Side-chain changes in a nanobody designed against a peroxiredoxin

The target was a thioredoxin-dependent peroxiredoxin, an enzyme that reduces peroxides, and the binder was a nanobody of 123 residues. All structures and outcomes described here were computed, and none was measured.

Target sequence: MSEKEIQEQQSAPDFTLPAVGNEEIVKDGKVHLEDLKGHNVVLYFYPKDDTPGCTAEACSFRDADHEMQKRGIVVLGVSADNIASHQKFAAKYGLSFPLLADTDTTVSQLYGVWKERNMYGKKFMGVNRETFLIDKEGVVRKIWPKVKAEGHAQEVLDTVESLHL

Starting nanobody: QVQLVESGGGLAKPGGSLRLSCVATGTKRSIKSMGWYRQAPGKDRELVAEIGWLGSTKYADSVKGRFTISRDDAKNAVYLQMSDLKSEDTAVYYCNIKLRRTGALNSNYDSYWGQGTRVTVSS

Backbone model:
């Protein structure tokens, strides 16, 4: 039985998803990952808009936006929430980076982050909190399979520095 | 307090070149774009060139192939290399910066302008 899972030093799987956010990145209401070659990309997956952990994580990226911009880093947030939910979430917390709607979970499955979750004994499938650092050539350089939401943006910035990207 | 300082204007002959520079200070807000507009006597201000923070560019048709916009992110600076200058390029050139507002989905920005630098192209 073979298992396929994204590994560091391999090409990031391409995709196109509906999105809201920065129009230099979001073209015709969508983000196409291949179009972002030439830039470092932080692709982070999170369970659900406007929940405490997801809000803390998004706000850490918001607060780091100036430093991300200086280093040419594009931040993309992905969840299964729809565009209307993303618009509300971004407006409520002042988020400036694109939020991508993976409503059929196809991209979450492609990245191996669609996993069983347990909430008060109730089991269900959901998006796990994971982050992928993708370099300018589209290669995955770092994977965080278990993200601690607070301070995560600084952790990413430190990693970009340490890898000389 | 956002400030834009332009330089590099002056007198040129047809076919000549000039390089405009603009440095933005007084902000830590995320940049949507920087650019150059121009206004000739008796005309409305028009876009000349604009560059997004990821490097995407937009040019007026009248300057395509002759002008090149570029930026220096470390200095928050934007440059306009003007080549093959023509008399119709005579105008006051204004630096522009568009800064993203907090809480903005893409469409919301504040626009700031320099005082302008004069470019004169004459025989």
């Amino acid at each position: 039985m073979s298992e396929k899972e994204i590994q560091e030093q391999q090409s990031a799987p391409d995709f196109t998803l509906p999105a809201v956010g920065n129009e230099e990145i979001v073209k015709d209401g969508k983000v196409h990952l291949e179009d972002l070659k030439g830039h470092n990309v932080v692709l982070y997956f999170y369970p659900k808009d406007d929940t405490p952990g997801c809000t803390a994580e998004a706000c850490s990226f918001r607060d780091a936006d100036h430093e991300m911009q200086k280093r040419g880093i594009v931040v993309l947030g992905v969840s299964a929430d729809n565009i209307a939910s993303h618009q509300k979430f971004a407006a409520k917390y002042g988020l400036s980076f694109p939020l991508l709607a993976d409503t059929d979970t196809t991209v979450s499955q492609l990245y191996g982050v669609w996993k069983e979750r347990n909430m008060y004994g109730k089991k269900f499938m959901g998006v796990n909190r994971e982050t992928f650092l993708i370099d300018k050539e589209g290669v995955v350089r770092k994977i965080w399979p278990k993200v601690k939401a607070e301070g995560h943006a600084q952790e990413v910035l430190d990693t970009v520095e340490s890898l000389h990207l | 307090q956002v400030q834009l300082v332009e330089s590099g204007g002056g007198l040129a002959k047809p076919g000549g070149s000039l390089r405009l520079s603009c440095v933005a200070t007084g902000t830590k807000r995320s940049i949507k774009s920087m650019g150059w507009y121009r206004q000739a006597p008796g005309k409305d201000r028009e876009l000349v060139a604009e560059i997004g923070w990821l490097g995407s560019t937009k040019y007026a048709d009248s300057v395509k192939g002759r002008f090149t916009i570029s930026r220096d992110d470390a200095k928050n600076a934007v440059y306009l290399q003007m080549s093959d200058l023509k008399s119709e390029d005579t105008a006051v050139y204004y630096c522009n910066i568009k800064l993203r507002r907090t809480g903005a989905l893409n469409s919301n920005y504040d626009s700031y302008w320099g005082q302008g630098t004069r470019v004169t192209v004459s025989s």

Residues are numbered sequentially along each chain, without an antibody numbering scheme. The site combined an acidic target loop carrying Asn22, Glu23 and Glu24 with helical surfaces around Asp65, Gln69 and Ala90. In the starting model, the binder's CDR1 reached Asp65, Gln69 and Glu23, CDR2 hydrogen-bonded along Glu24, and CDR3 met Asn22, Glu23 and Ala90. Each step was made on the running best, initially the starting design.

Step 1. R100F replaced a CDR3 arginine that hydrogen-bonded to and packed against the target's Asn22 and formed a salt bridge with Glu23. Carrying it, the binder was predicted to bind better, and it became the running best. Phe100 kept only the packing on Asn22. A rigid ring may have covered that side chain well enough to outweigh an exposed salt bridge, which is often worth little in water.

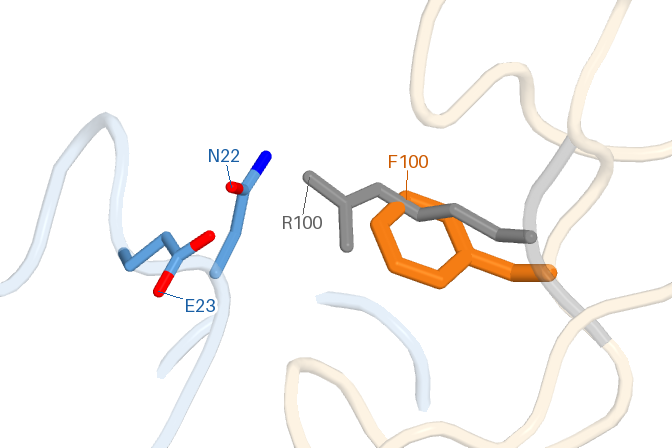
R100F beside target Asn22 and Glu23, with the old side chain gray, the new one orange and target residues blue. Only one of the repeated predictions is pictured each time, with dashes for its possible hydrogen bonds; the text goes by what most predictions agree on, which may be fewer bonds.

Step 2. S56T changed a CDR2 serine that packed on and hydrogen-bonded to target Glu24, while S107N changed a CDR3 serine with no steady contact. The pair improved predicted binding and was carried forward. Thr56 preserved the serine's interactions, and Asn107 hydrogen-bonded to the backbone of target Gly21 and Glu23 while packing on Asn22 and Glu23. The binder's framework Asp73 also met target Lys70. An amide suits exposed backbone, making Asn107 the likelier contributor, though neither change was tested alone.

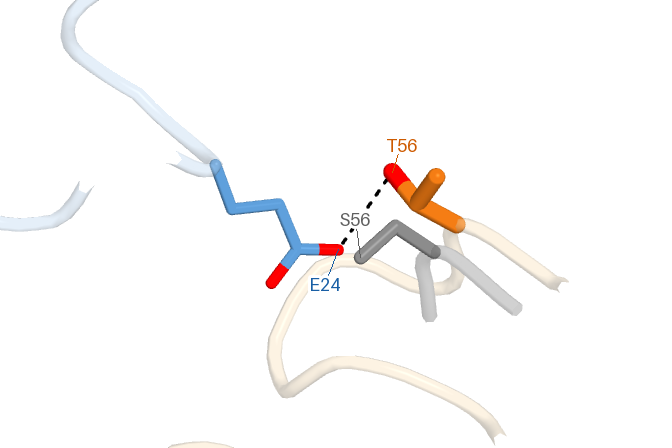
S56T beside target Glu24.

Step 3. L54F and G103D came together. Leu54 in CDR2 made a backbone hydrogen bond to target Glu24 and packed against Glu24, Ile25 and His39; Gly103 in CDR3 only grazed Ala90, Gly94 and Leu95. The predicted result was far worse than the running best, which was retained. No reliable pose emerged, so there were no contacts to interpret. The ring may have been too bulky for the leucine's niche, or the carboxylate unwelcome beside a largely nonpolar patch.

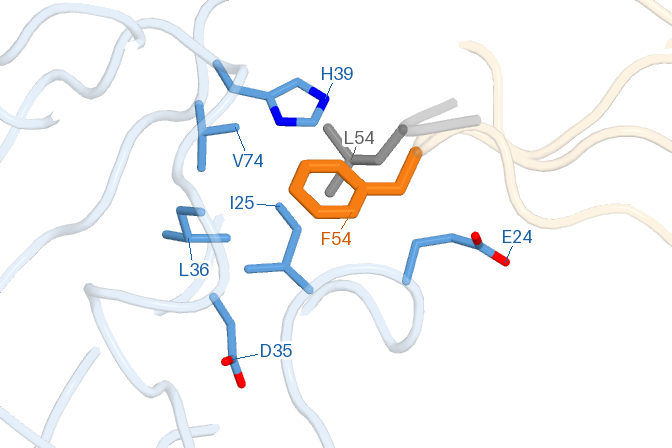
L54F with target Glu24, Ile25, Leu36, His39 and Val74.

Step 4. L54K put a charge in that same niche, and F100L replaced the ring lying on target Asn22. This complex was predicted to be far weaker than the running best and was dropped. Again the binder could not be placed with confidence. Burying lysine against target Ile25 would plausibly be costly, but the loss of the ring could also have mattered.

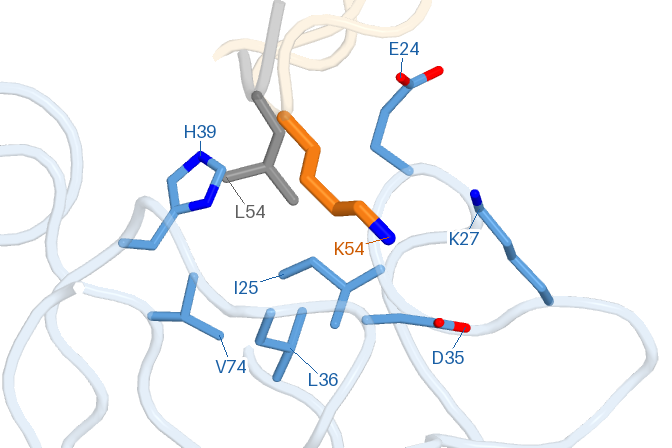
L54K with target Glu24, Ile25, Asp35, His39 and Val74.

Step 5. F100Y added a hydroxyl to the ring on target Asn22, and N107G removed the amide that held the backbone of Gly21 and Glu23. Relative to the running best, they weakened the modelled association and were not kept. Tyr100 still packed on Asn22 and gained a hydrogen bond to it, whereas Gly107 made no lasting contact. Losing the asparagine's grip was a plausible cause, although the tyrosine may have shared the blame.

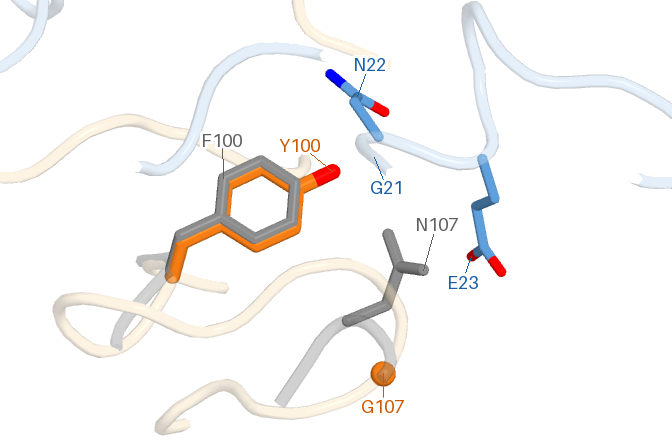
N107G and F100Y beside target Gly21, Asn22 and Glu23.

Step 6. I31L altered a CDR1 residue whose backbone hydrogen-bonded to target Gln69. Predicted binding held about steady, and the running best stayed. Leu31 kept that bond, as might be expected of a main-chain interaction. Elsewhere, binder Lys28 gained a backbone bond to target His66, while contacts with target Ser96, Lys70 and Gly94 lapsed.

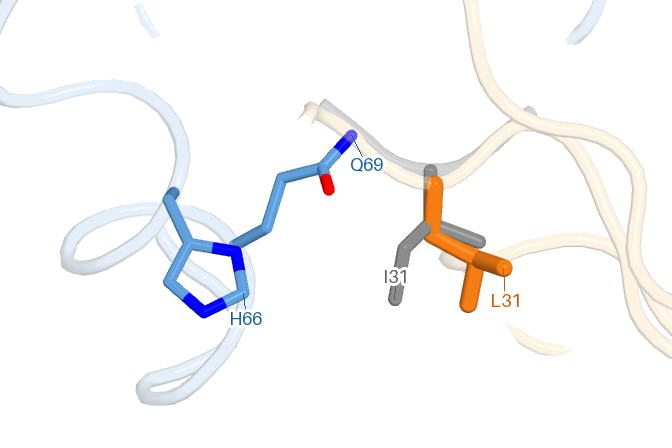
I31L near target His66 and Gln69.

Step 7. I31P changed the same Gln69-bonded residue, and L54I reshaped the side chain against target Glu24, Ile25 and His39. With both, the binder was predicted to be impaired, and neither was adopted. Ile54 retained the leucine's contacts, but Pro31 had no stable partner. Neighboring hydrogen bonds rearranged, with binder Ser30 leaving target Asp65 and Ser96 for His66. Proline lacks a backbone NH and restricts the chain, so it may have distorted CDR1, though a cost from Ile54 could not be excluded.

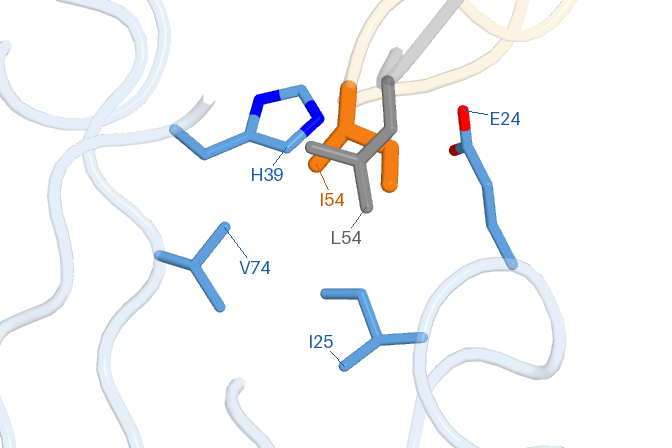
L54I with target Glu24, Ile25, His39 and Val74.

Step 8. I31V shortened the residue bonded to target Gln69, and G103P replaced the glycine skimming Ala90, Gly94 and Leu95. The pair left predicted binding essentially alone and was not carried forward. Val31 kept the backbone bond, Pro103 packed on target Ala91, and binder Ser30 lost its bond to Ser96. Both compact side chains seemed tolerable, unless opposing effects cancelled.

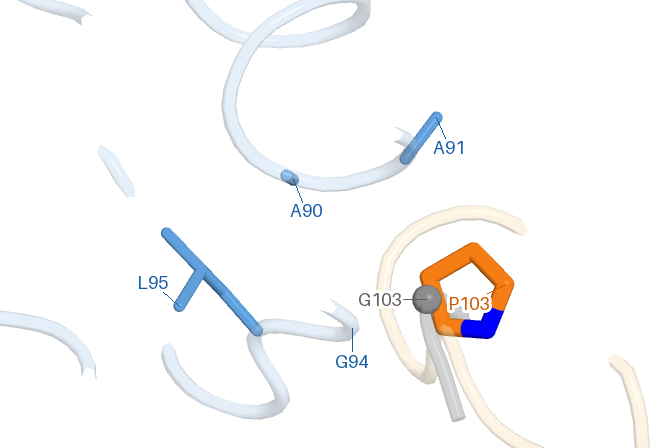
G103P beside target Ala90, Ala91, Gly94 and Leu95.

Step 9. K28L replaced a CDR1 lysine that only brushed target His66. W53R replaced a CDR2 tryptophan that hydrogen-bonded to Glu24 and the Gln69 backbone and packed on target Gln69, Ile73 and Val74. The variant came out better in the prediction and became the running best. Leu28 packed on His66 and bonded to it through the backbone. Arg53 kept the Glu24 bond and Gln69 packing and added a salt bridge to Asp65. Binder Asp73 gained a bond to Gln69, while binder Arg29 and Ile31 lost backbone bonds. Charge pairing and better cover of His66 could each have helped.

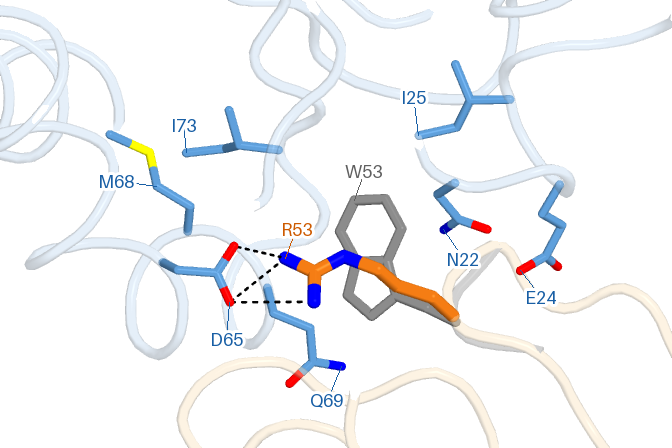
W53R with target Glu24, Asp65, Gln69 and Ile73.

Step 10. R53F exchanged the arginine paired with target Asp65 for a ring, and F100Y again modified the side chain on Asn22. The complex was expected to bind less tightly than the running best, so both were discarded. Phe53 packed on target Gln69, Gly72 and Val74 without the salt bridge, and Tyr100 merely packed on Asn22. Binder Ile31 gained contacts with His66 and Gln69, but binder Asp73 lost its Gln69 bond. This fitted a preference for positive charge at 53, although the tyrosine confounded the comparison.

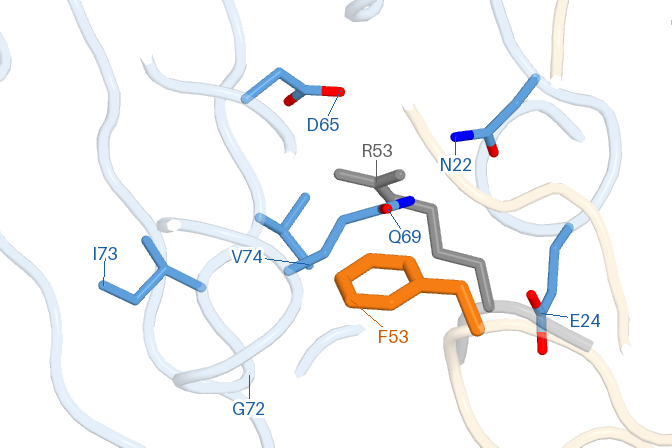
R53F with target Glu24, Asp65, Gln69, Gly72 and Val74.

Step 11. T102R lengthened a CDR3 residue that packed on target Gly94. It strengthened the predicted association and joined the running best. Arg102 still lay on Gly94, and binder Leu105 gained a main-chain hydrogen bond with target Gly21. The new charge sat close to target Arg62, which would ordinarily be unfavorable. The loop may have seated better, but the contacts did not fully explain the gain.

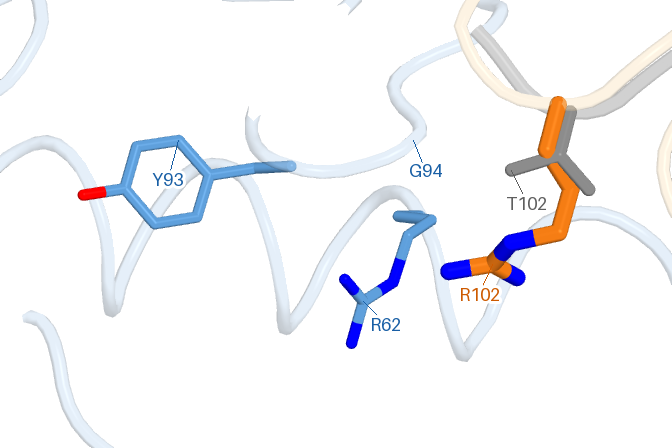
T102R near target Arg62, Tyr93 and Gly94.

Step 12. G103F replaced the glycine lightly touching target Ala90, Ala91, Gly94 and Leu95. Modelled binding weakened, and the glycine was retained. The ring made only glancing contacts, while binder Leu105 lost its Gly21 bond and its packing on Ser96. Since proline had seemed tolerable here, bulk was a likelier problem than lost flexibility.

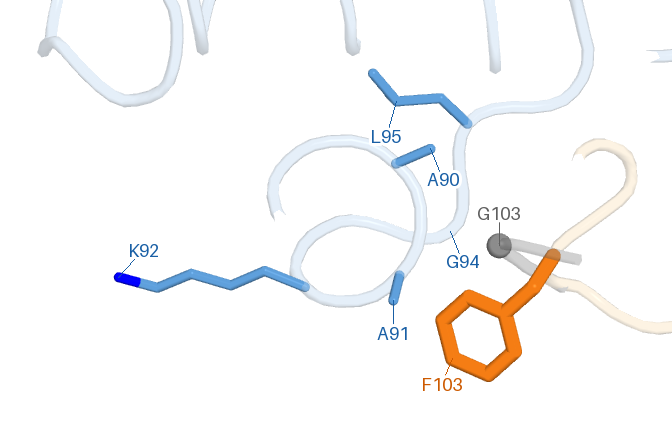
G103F beside target Ala90, Ala91, Lys92, Gly94 and Leu95.

Step 13. G52K added a long cationic side chain where CDR2 had scarcely touched target Glu24. Carrying it, the binder was predicted to bind less well, and it was set aside. Lys52 packed on Glu24 but formed no salt bridge. Hydrogen bonds shifted around binder Ser30, Ile31 and Arg53, and Leu54 lost its packing on target Val74. The lysine probably crowded its neighbors without gaining much from its charge.

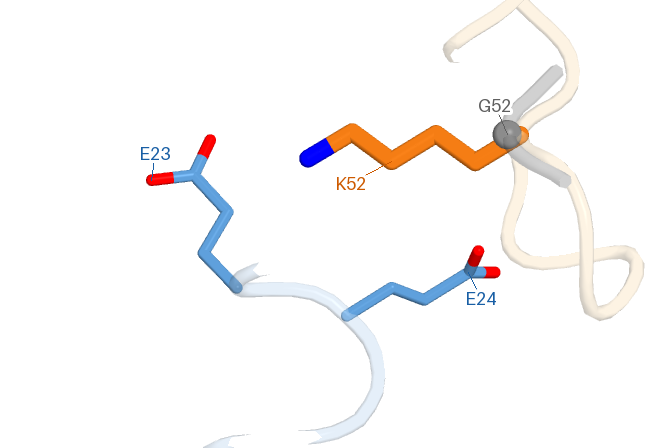
G52K beside target Glu23 and Glu24.

Step 14. G26Q changed a CDR1 glycine with no steady contact, and I31L revisited a residue that by now only grazed target Asp65, His66 and Gln69. Together they improved predicted binding and became the running best. Neither new side chain engaged the target appreciably. Binder Thr27 gained packing on His66 and binder Asp73 on Gln69, while Arg53 and Asn76 lost bonds to the Asp65 backbone and His66, respectively. An indirect shift of CDR1 was possible, but the contacts offered no clear explanation.

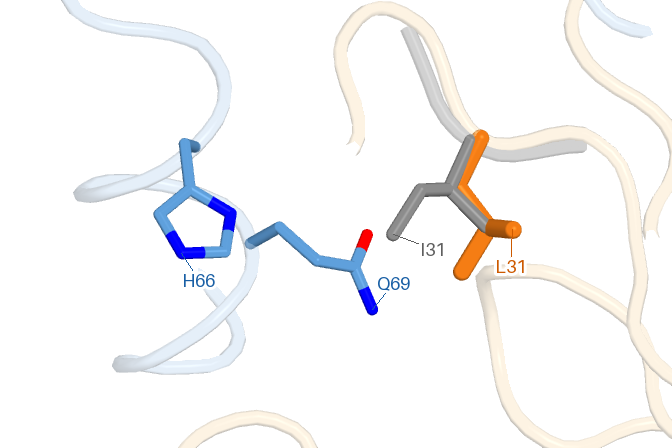
I31L near target His66 and Gln69.

Step 15. R29K replaced a CDR1 arginine at the fringe of target Arg62, Asp63 and Asp65. R53G removed the side chain that paired with Asp65 and both bonded to and packed on Gln69. The prediction was far worse than for the running best, which stood. Lys29 remained peripheral, and Gly53 kept only the backbone bond to Glu24. Binder Asp73 lost hold of Gln69 and Ser30 of Ser96, and new bonds from Leu31 and Asn107 did not compensate. Losing Arg53 was the likelier cause, though it was not isolated.

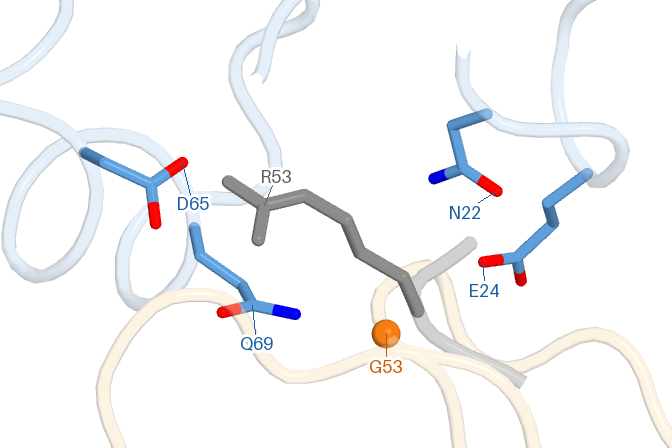
R53G with target Asn22, Glu24, Asp65 and Gln69.

The best design overall came from step 14 and carried G26Q, K28L, I31L, W53R, S56T, R100F, T102R and S107N. It had a confidently modelled interface and was predicted to bind far better than the start.

Final nanobody: QVQLVESGGGLAKPGGSLRLSCVATQTLRSLKSMGWYRQAPGKDRELVAEIGRLGTTKYADSVKGRFTISRDDAKNAVYLQMSDLKSEDTAVYYCNIKLFRRGALNNNYDSYWGQGTRVTVSS

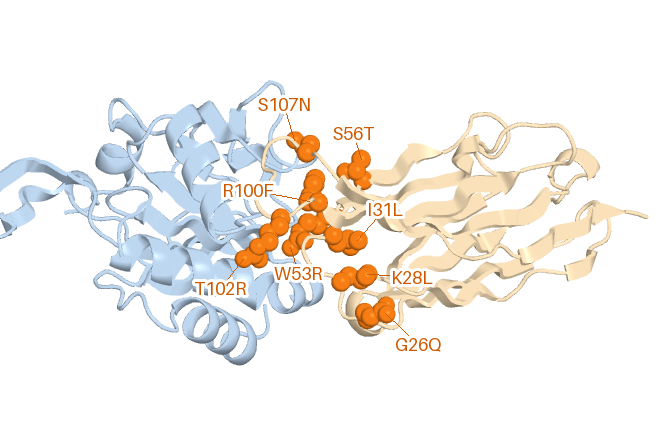
The final complex, with the target pale blue, the binder pale orange and side chains that differ from the start as orange spheres.

For this target, the predictions favored a binder that held both the acidic loop and the helix bearing Asp65. On the loop, binder residues 53 to 56 hydrogen-bonded along Glu24, Lys32 paired with Glu23, Phe100 covered Asn22 and the Asn107 amide bound exposed backbone. Leucine suited binder position 54, against target Ile25, His39 and Val74, and Leu105 packed among Val20, Ala90 and Leu99. On the helix, the favored design placed arginine at 53 against Asp65 and Gln69, supported by Ser30 and framework Asp73, with Thr27 and Leu28 at His66. Arginine was also preferred to threonine at 102, and position 31 accepted several aliphatic side chains.

The predictions argued most directly against lysine at binder position 52 and phenylalanine at 103. On the evidence of paired substitutions only, they also discouraged a ring or charge at 54, proline at 31, aspartate at 103, replacing Phe100 with leucine or tyrosine, and giving up Arg53 or Asn107.